Side-chain recognition of a Rieske subunit by a helical minibinder

The target is the Rieske iron-sulfur subunit of the Luteococcus cytochrome bc1 complex, or possibly one domain of it.

Target sequence: MPFEITRRQALGLGGLAAAAIATSGCGSGEPSAQLPASLVPVGGGYIMPDANFVVTQPEPGSYKAFDKHCTHAGCVVSKLEASGIVCICHSSVFSLADGSVQSGPAEKPLAGAKVRVDGDQLRVWQ

Starting binder, 82 residues: PAALLSVLHQLQQRNQQNQQGTEEADEEDEQLIDRFYRLYRQEFGPNAADSPEAQEYQREFQRFYHRFQLRRALRRARRAAG

Modelled complex:
């Protein structure tokens, strides 16, 4: 493990319980998640059952991630299809590429999330 | 709605079966998924998320879709290996 505790204290966590600051990164429940890249098909995506993310691959090697909660009414998105990420609760459809509304009553895009390729795994976080 | 309940039962039955990802099985499941989506929309409309019955259908569909995603990924991995 790289030495991070003192630097985090130095970065304005104010000497307030540095351990609490380290745990605040861990204390976000599941603040980051990981999955094999092979679960995410090109032109499709993967809805993570145990994390709050949907991960897409709109073009080969280009991964995107979003909060899986539909912006119309707090449901989670339900399936992936070529036209987008679908929420069956209200039939909203969101773009695989950027989470923008393609169709339906939703008026705001899915909240964005970050994704990084790490070997054959993807790491996803807010 | 007898048709939606019938599709739900089919989803549950397929979820209990040991399924290797074949192209035919994936195509059959995609058709079932599309039927579920259409029938669910007809039954509940825009306010579907608010009823306990609708939420039960959503949970069962999500359980099925999770296994479907994994099965498709396994098929892709099997094709890549050989």
């Amino acid at each position: 493990m790289p030495f991070e505790i003192t630097r985090r204290q130095a970065l304005g966590l104010g000497g307030l319980a540095a351990a609490a600051i380290a745990t605040s990164g861990c204390g976000s429940g599941e603040p980051s998640a990981q999955l094999p890249a092979s679960l995410v098909p090109v032109g499709g995506g993967y809805i993570m059952p145990d994390a709050n993310f949907v991960v897409t691959q709109p073009e080969p090697g280009s991964y995107k991630a979003f909060d899986k909660h539909c912006t119309h009414a707090g449901c989670v998105v339900s399936k992936l299809e070529a036209s987008g990420i679908v929420c069956i609760c209200h039939s909203s459809v969101f773009s695989l590429a950027d989470g923008s509304v393609q169709s339906g009553p939703a008026e705001k895009p899915l909240a964005g999330a970050k994704v990084r390729v790490d070997g054959d795994q993807l790491r996803v976080w807010q | 709605p007898a048709a939606l309940l019938s599709v739900l039962h089919q989803l549950q039955q397929r979820n209990q079966q040991n399924q290797q990802g074949t192209e035919e099985a994936d195509e059959e499941d995609e058709q079932l998924i599309d039927r579920f989506y259409r029938l669910y929309r007809q039954e509940f409309g825009p306010n579907a998320a608010d009823s306990p019955e609708a939420q039960e259908y959503q949970r069962e569909f999500q359980r099925f879709y999770h296994r479907f995603q994994l099965r498709r990924a396994l098929r892709r991995a099997r094709r890549a290996a050989g």

The site spans target strands bearing Ile47, Ser78 and Lys79, loop residues including Ile88, and a helical patch at Leu39. The binder presents its second and third helices and the loop between them. All structures and effects here come from computation, not experiment.

Each mutant is compared with the parent sequence, the best design up to that point, and its mutations are dropped unless stated otherwise. Mutated residues are always the binder's, and their contact partners the target's.

1. F61Y alters a ring resting on Ser78, and L74E a residue without steady contact. The association seems to improve in the model, and both mutations are kept. Tyr61 retains the packing and adds a hydrogen bond to the Ser78 backbone, the likeliest source of the gain.

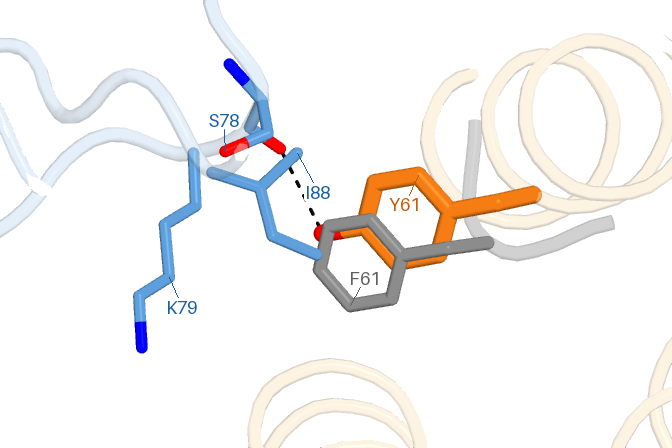
F61Y near target Ser78, Lys79 and Ile88, with the old side chain gray, the new one orange and target residues blue. Throughout, dashed lines are the polar contacts of just the one model drawn; only those that persist from model to model count as bonds in the text.

2. F36W, Q62V, Q69V and L70H replace residues touching, respectively, Ile88, the Val77 backbone, Tyr46 and Ile47, and Leu39. They are predicted to leave a far poorer binder, with no reliable placement on the target. Valine cannot supply either glutamine's side-chain hydrogen bonding, but no single mutation can be blamed.

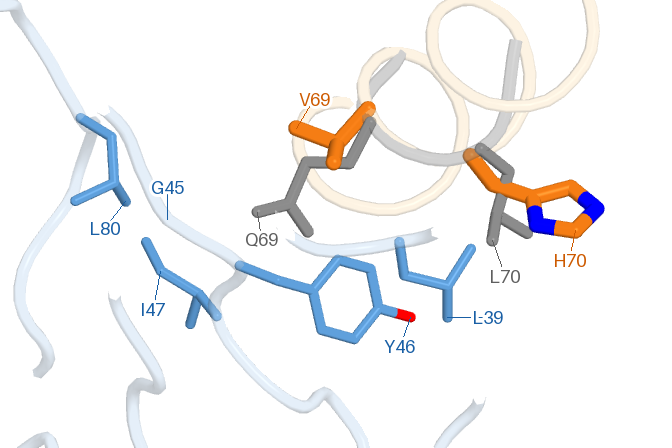
Q69V and L70H superposed on the parent pose, near target Leu39, Tyr46 and Ile47.

3. Y37F changes a residue that contacts Lys79, Val86 and Ile88 and hydrogen-bonds to Ser91. Y40H changes one lying on Ile88, and N15I is off the interface. Modelled engagement intensifies, and all three are retained. Phe37 meets Ser78, Lys79 and Ile88, while His40 stays on Ile88. Shedding the hydroxyl may let ring 37 settle better against nonpolar atoms.

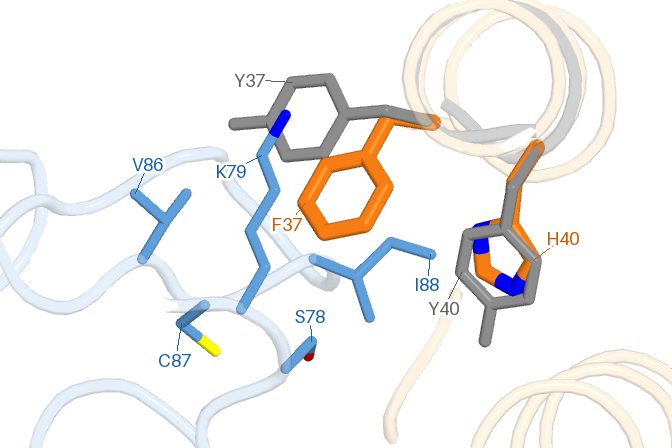
Y37F and Y40H near target Ser78, Lys79 and Ile88, with the old binder superposed on the new pose.

4. I33E and A49S replace residues that graze, respectively, Lys79 and the Ala73, Cys75 and Cys89 cluster; R67K involves no steady contact. Predicted binding deteriorates sharply. The new residues touch just as lightly, while binder Tyr61 loses its hydrogen bond to Ser78 and binder Gln62 gains one. These contacts hardly explain so large a drop.

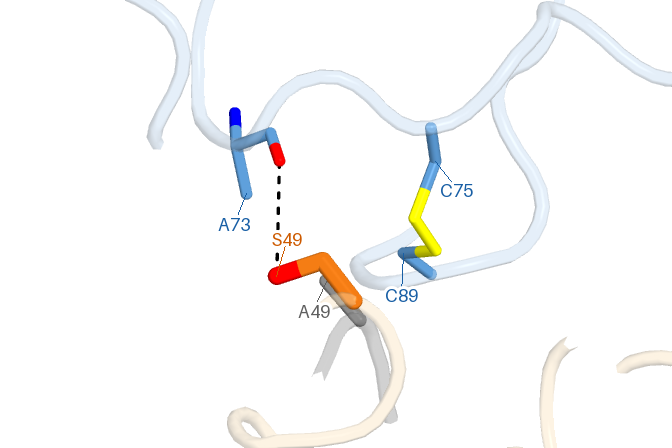
A49S near target Ala73, Cys75 and Cys89.

5. R76W replaces an arginine that hydrogen-bonds to the Ser38 and Leu39 backbone and rests on Pro41. P46L alters a residue whose backbone bonds to His90, and L8I is off the interface. The computed result is poorer binding. Leu46 packs on His90, but Trp76 finds no lasting partner, so the lost arginine bonds are a plausible cause.

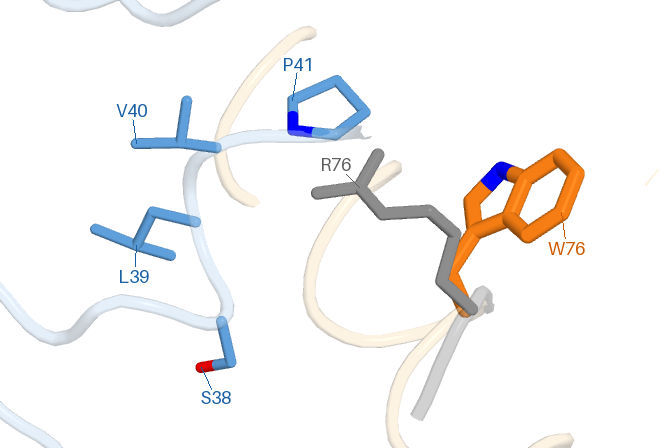
R76W near target Ser38, Leu39 and Pro41.

6. F37Y alters the ring on Ser78, Lys79 and Ile88, and A73L a small residue against Leu39; L5K and E53A lie outside the interface. The modelled interaction is severely undermined. The binder shifts, Tyr37 contacts Val86 and Ile88, and binder Arg76 loses its backbone bonds. Leu73 still meets Leu39, but its bulk may push the helix away.

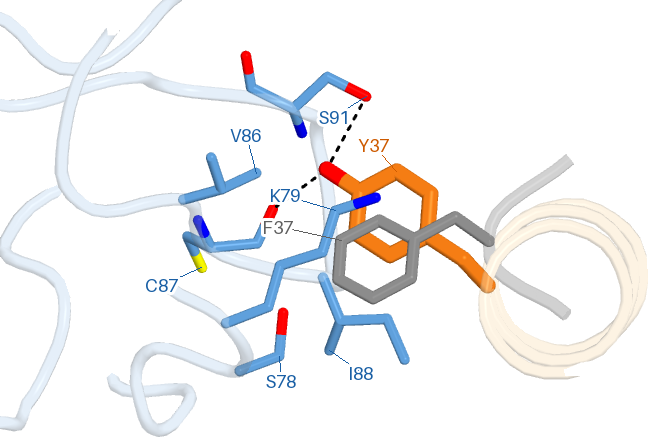
F37Y near target Ser78, Lys79, Val86 and Ile88.

7. F37L changes the same ring, alongside E56F at a noncontacting position. The predicted association seems to hold. In a shifted pose, Leu37 keeps Lys79 and Ile88, and binder Arg41 gains Cys89 and His90. An aromatic ring thus appears dispensable at 37.

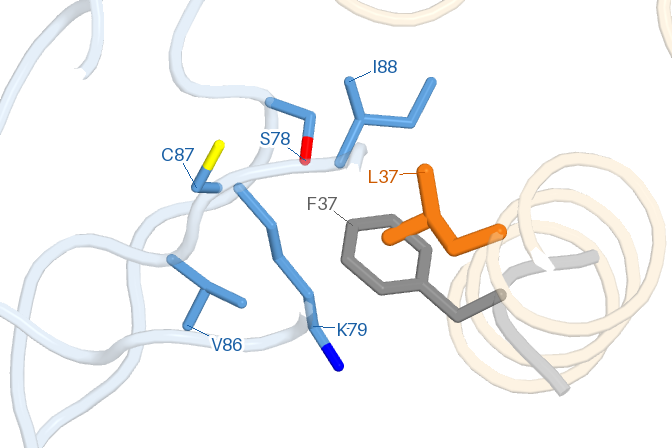
F37L near target Ser78, Lys79 and Ile88.

8. H40Y alters a contact with Ile88, P46E the residue bonded to His90, and A54G a noncontacting one. Binding is predicted to be essentially unchanged. Tyr40 also lies on Ile88, and Glu46 only brushes His90. Either ring seems to serve at 40, and the His90 bond looks expendable.

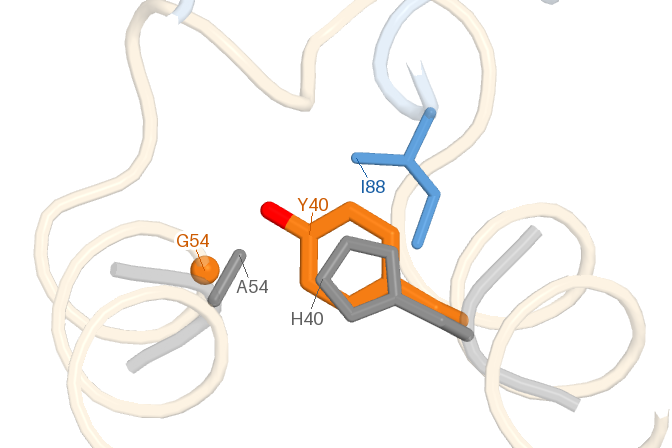
H40Y and A54G, with target Ile88.

9. H66F replaces a ring on Pro49, while I15N and E53M change residues with no steady partner. Computed engagement persists at about the same level. Phe66 rests on Pro49 too, suggesting that this contact needs a flat face more than histidine's polarity.

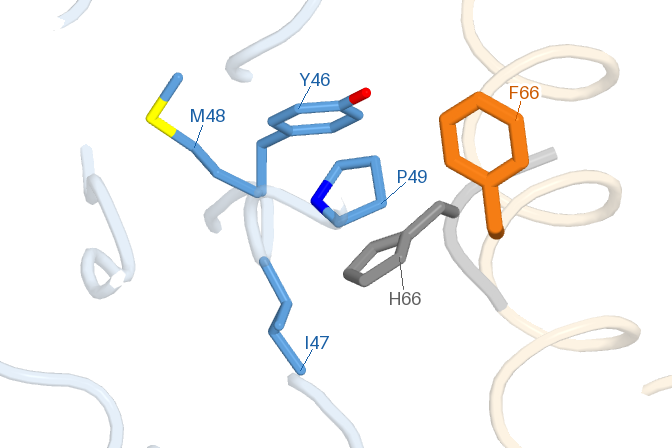
H66F near target Ile47 and Pro49.

10. F37M alters the ring on Ser78, Lys79 and Ile88, and A48G removes a methyl group touching Cys89; Y57W and R63I are noncontacting. Predicted binding deteriorates. The pose moves, Met37 keeps Lys79 and Ile88, and Gly48 loses contact. Since Leu37 is tolerated with the same partners, the missing methyl or a looser loop may matter more.

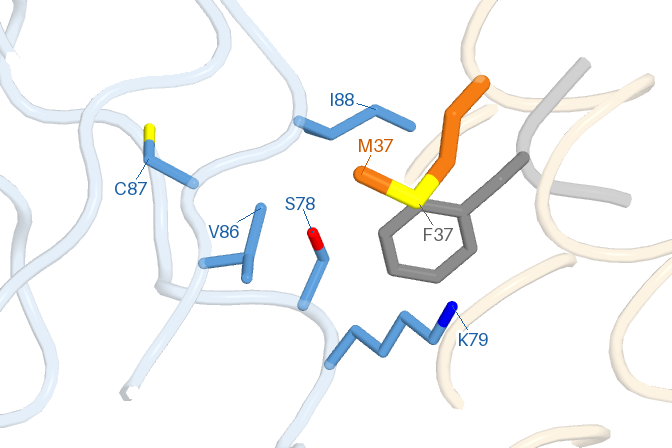
F37M near target Ser78, Lys79 and Ile88.

11. Y65F changes a residue that packs on Ile47 and Lys79 and hydrogen-bonds to the Leu80 backbone. L5F and Q16I are off the interface. The prediction is poorer binding. Phe65 keeps its packing in a shifted pose but cannot make the bond, which suggests that the hydroxyl helps position the helix.

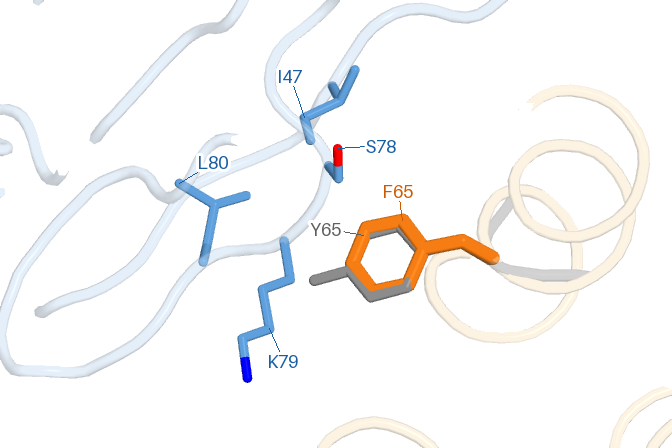
Y65F near target Ile47, Lys79 and Leu80.

12. Y65K replaces that same tyrosine, together with the noncontacting E56Q. The modelled interaction is badly undermined, and no dependable pose emerges. Lysine removes both ring and hydroxyl and would bring positive charge near target Lys79, a likely combined penalty.

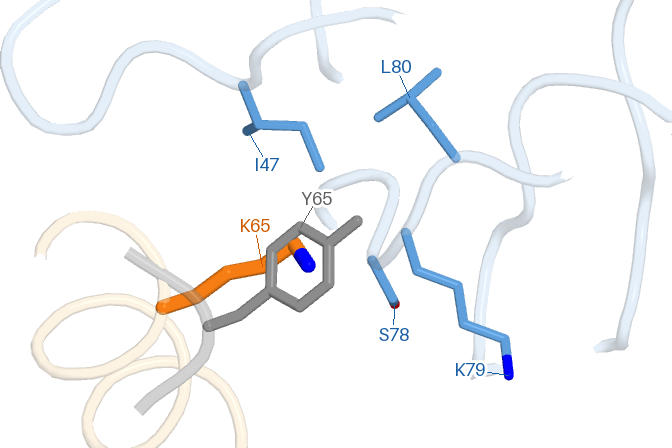
Y65K near target Ile47, Lys79 and Leu80.

13. H66Y alters the ring on Pro49, and P46D the residue bonded to His90; A25D and R67A involve no steady contacts. The association seems to improve in the model, and all four enter the parent sequence. Asp46 only skims His90, whereas Tyr66 covers Ile47 as well as Pro49. That wider coverage may help, though it is not tested alone.

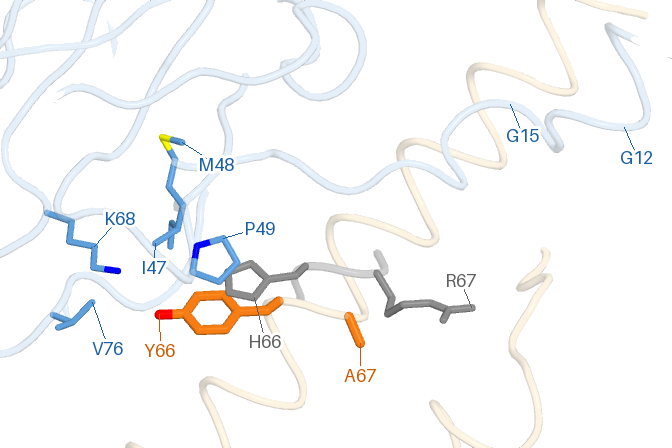
H66Y and R67A, with target residues including Ile47, Met48 and Pro49.

14. F37I changes the ring on Ser78, Lys79 and Ile88. Q69W replaces a glutamine that packs on Tyr46 and Ile47 and bonds to the Ile47 backbone. A much poorer binder is predicted. The pose shifts, Ile37 loses Lys79, and Trp69 moves to Pro41, Gly44 and Leu80. Binder Tyr65 and Tyr66 both leave Ile47, perhaps displaced by the bulky indole.

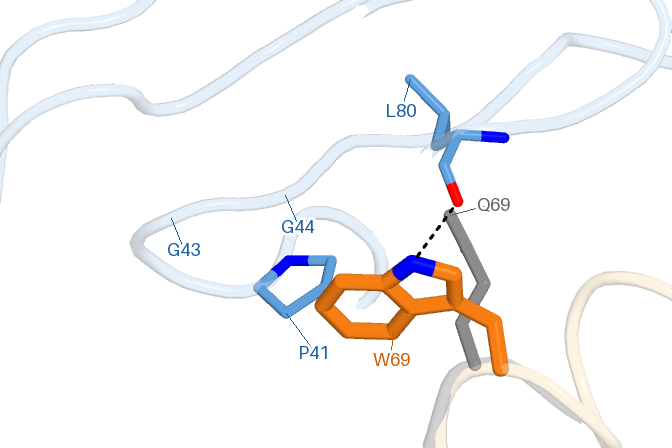
Q69W near target Pro41, Gly44 and Leu80, with the old binder superposed on the new pose.

15. Y61F removes the hydroxyl bonded to the Ser78 backbone, and Y57M changes a noncontacting residue. Modelled engagement wanes. Phe61 still packs on Ser78 but lacks the bond. This agrees with the first mutant, although an indirect effect of position 57 remains possible.

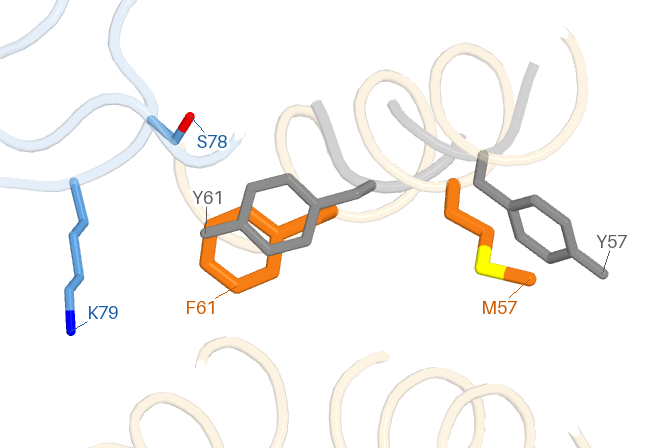
Y61F and Y57M, with target Ser78 and Lys79.

16. D34E alters a salt bridge with Lys79, A73K the contact with Leu39, and R76F the arginine on Ser38, Leu39 and Pro41. Predicted binding deteriorates greatly. Glu34 loses the bridge and sits near like-charged Glu81, Lys73 still touches Leu39, and Phe76 disengages. Repulsion, crowding and lost hydrogen bonds could each contribute.

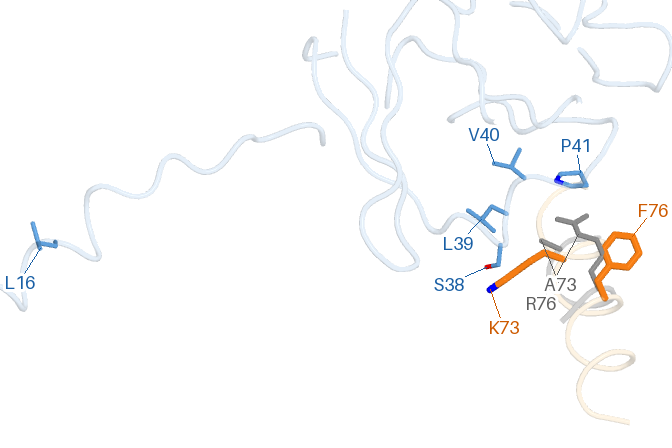
R76F and A73K near target Ser38, Leu39 and Pro41.

17. A73L and R76D change the same two residues facing the Leu39 patch, with A77M at a noncontacting position. The computed outcome is far poorer binding. Leu73 stays on Leu39, but Asp76 makes no steady contact, probably because a short carboxylate cannot donate hydrogen bonds to backbone carbonyls.

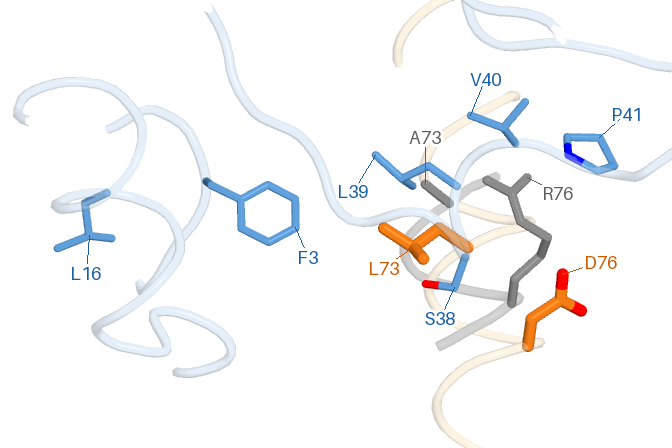
A73L and R76D near target Ser38, Leu39 and Pro41.

The best design is mutant 13, which carries N15I, A25D, Y37F, Y40H, P46D, F61Y, H66Y, R67A and L74E. Its modelled interface is confident, and it is predicted to bind far better than the starting design.

Final sequence: PAALLSVLHQLQQRIQQNQQGTEEDDEEDEQLIDRFFRLHRQEFGDNAADSPEAQEYQREYQRFYYAFQLRRAERRARRAAG

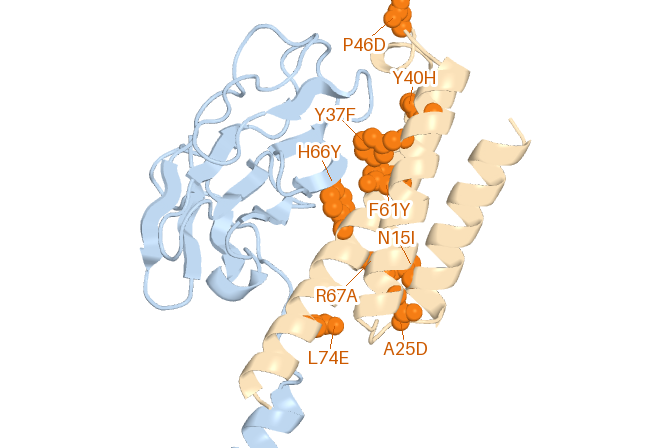
The final complex, with the target pale blue, the binder pale orange and side chains that differ from the start as orange spheres.

The predictions favor a binder that pairs packing with hydrogen bonds to the target's backbone. On the third helix, this means Tyr61 for target Ser78, Tyr65 for Leu80, Gln69 for Ile47, and Arg76 for Ser38 and Leu39. A ring at binder position 66, with tyrosine in the best design, covers target Pro49. On the second helix, they favor phenylalanine or leucine at 37 and histidine or tyrosine at 40 against target Ile88, with Asp34 opposite target Lys79. Binder position 46 tolerates acidic residues.

The changes to avoid are removing the hydroxyl at binder position 61 or 65, replacing Gln69 or Arg76, enlarging Ala73, and perhaps altering loop residues Ala48 and Ala49. Each appears only in mutants predicted to bind worse, though always alongside other mutations, so their individual roles remain inferences.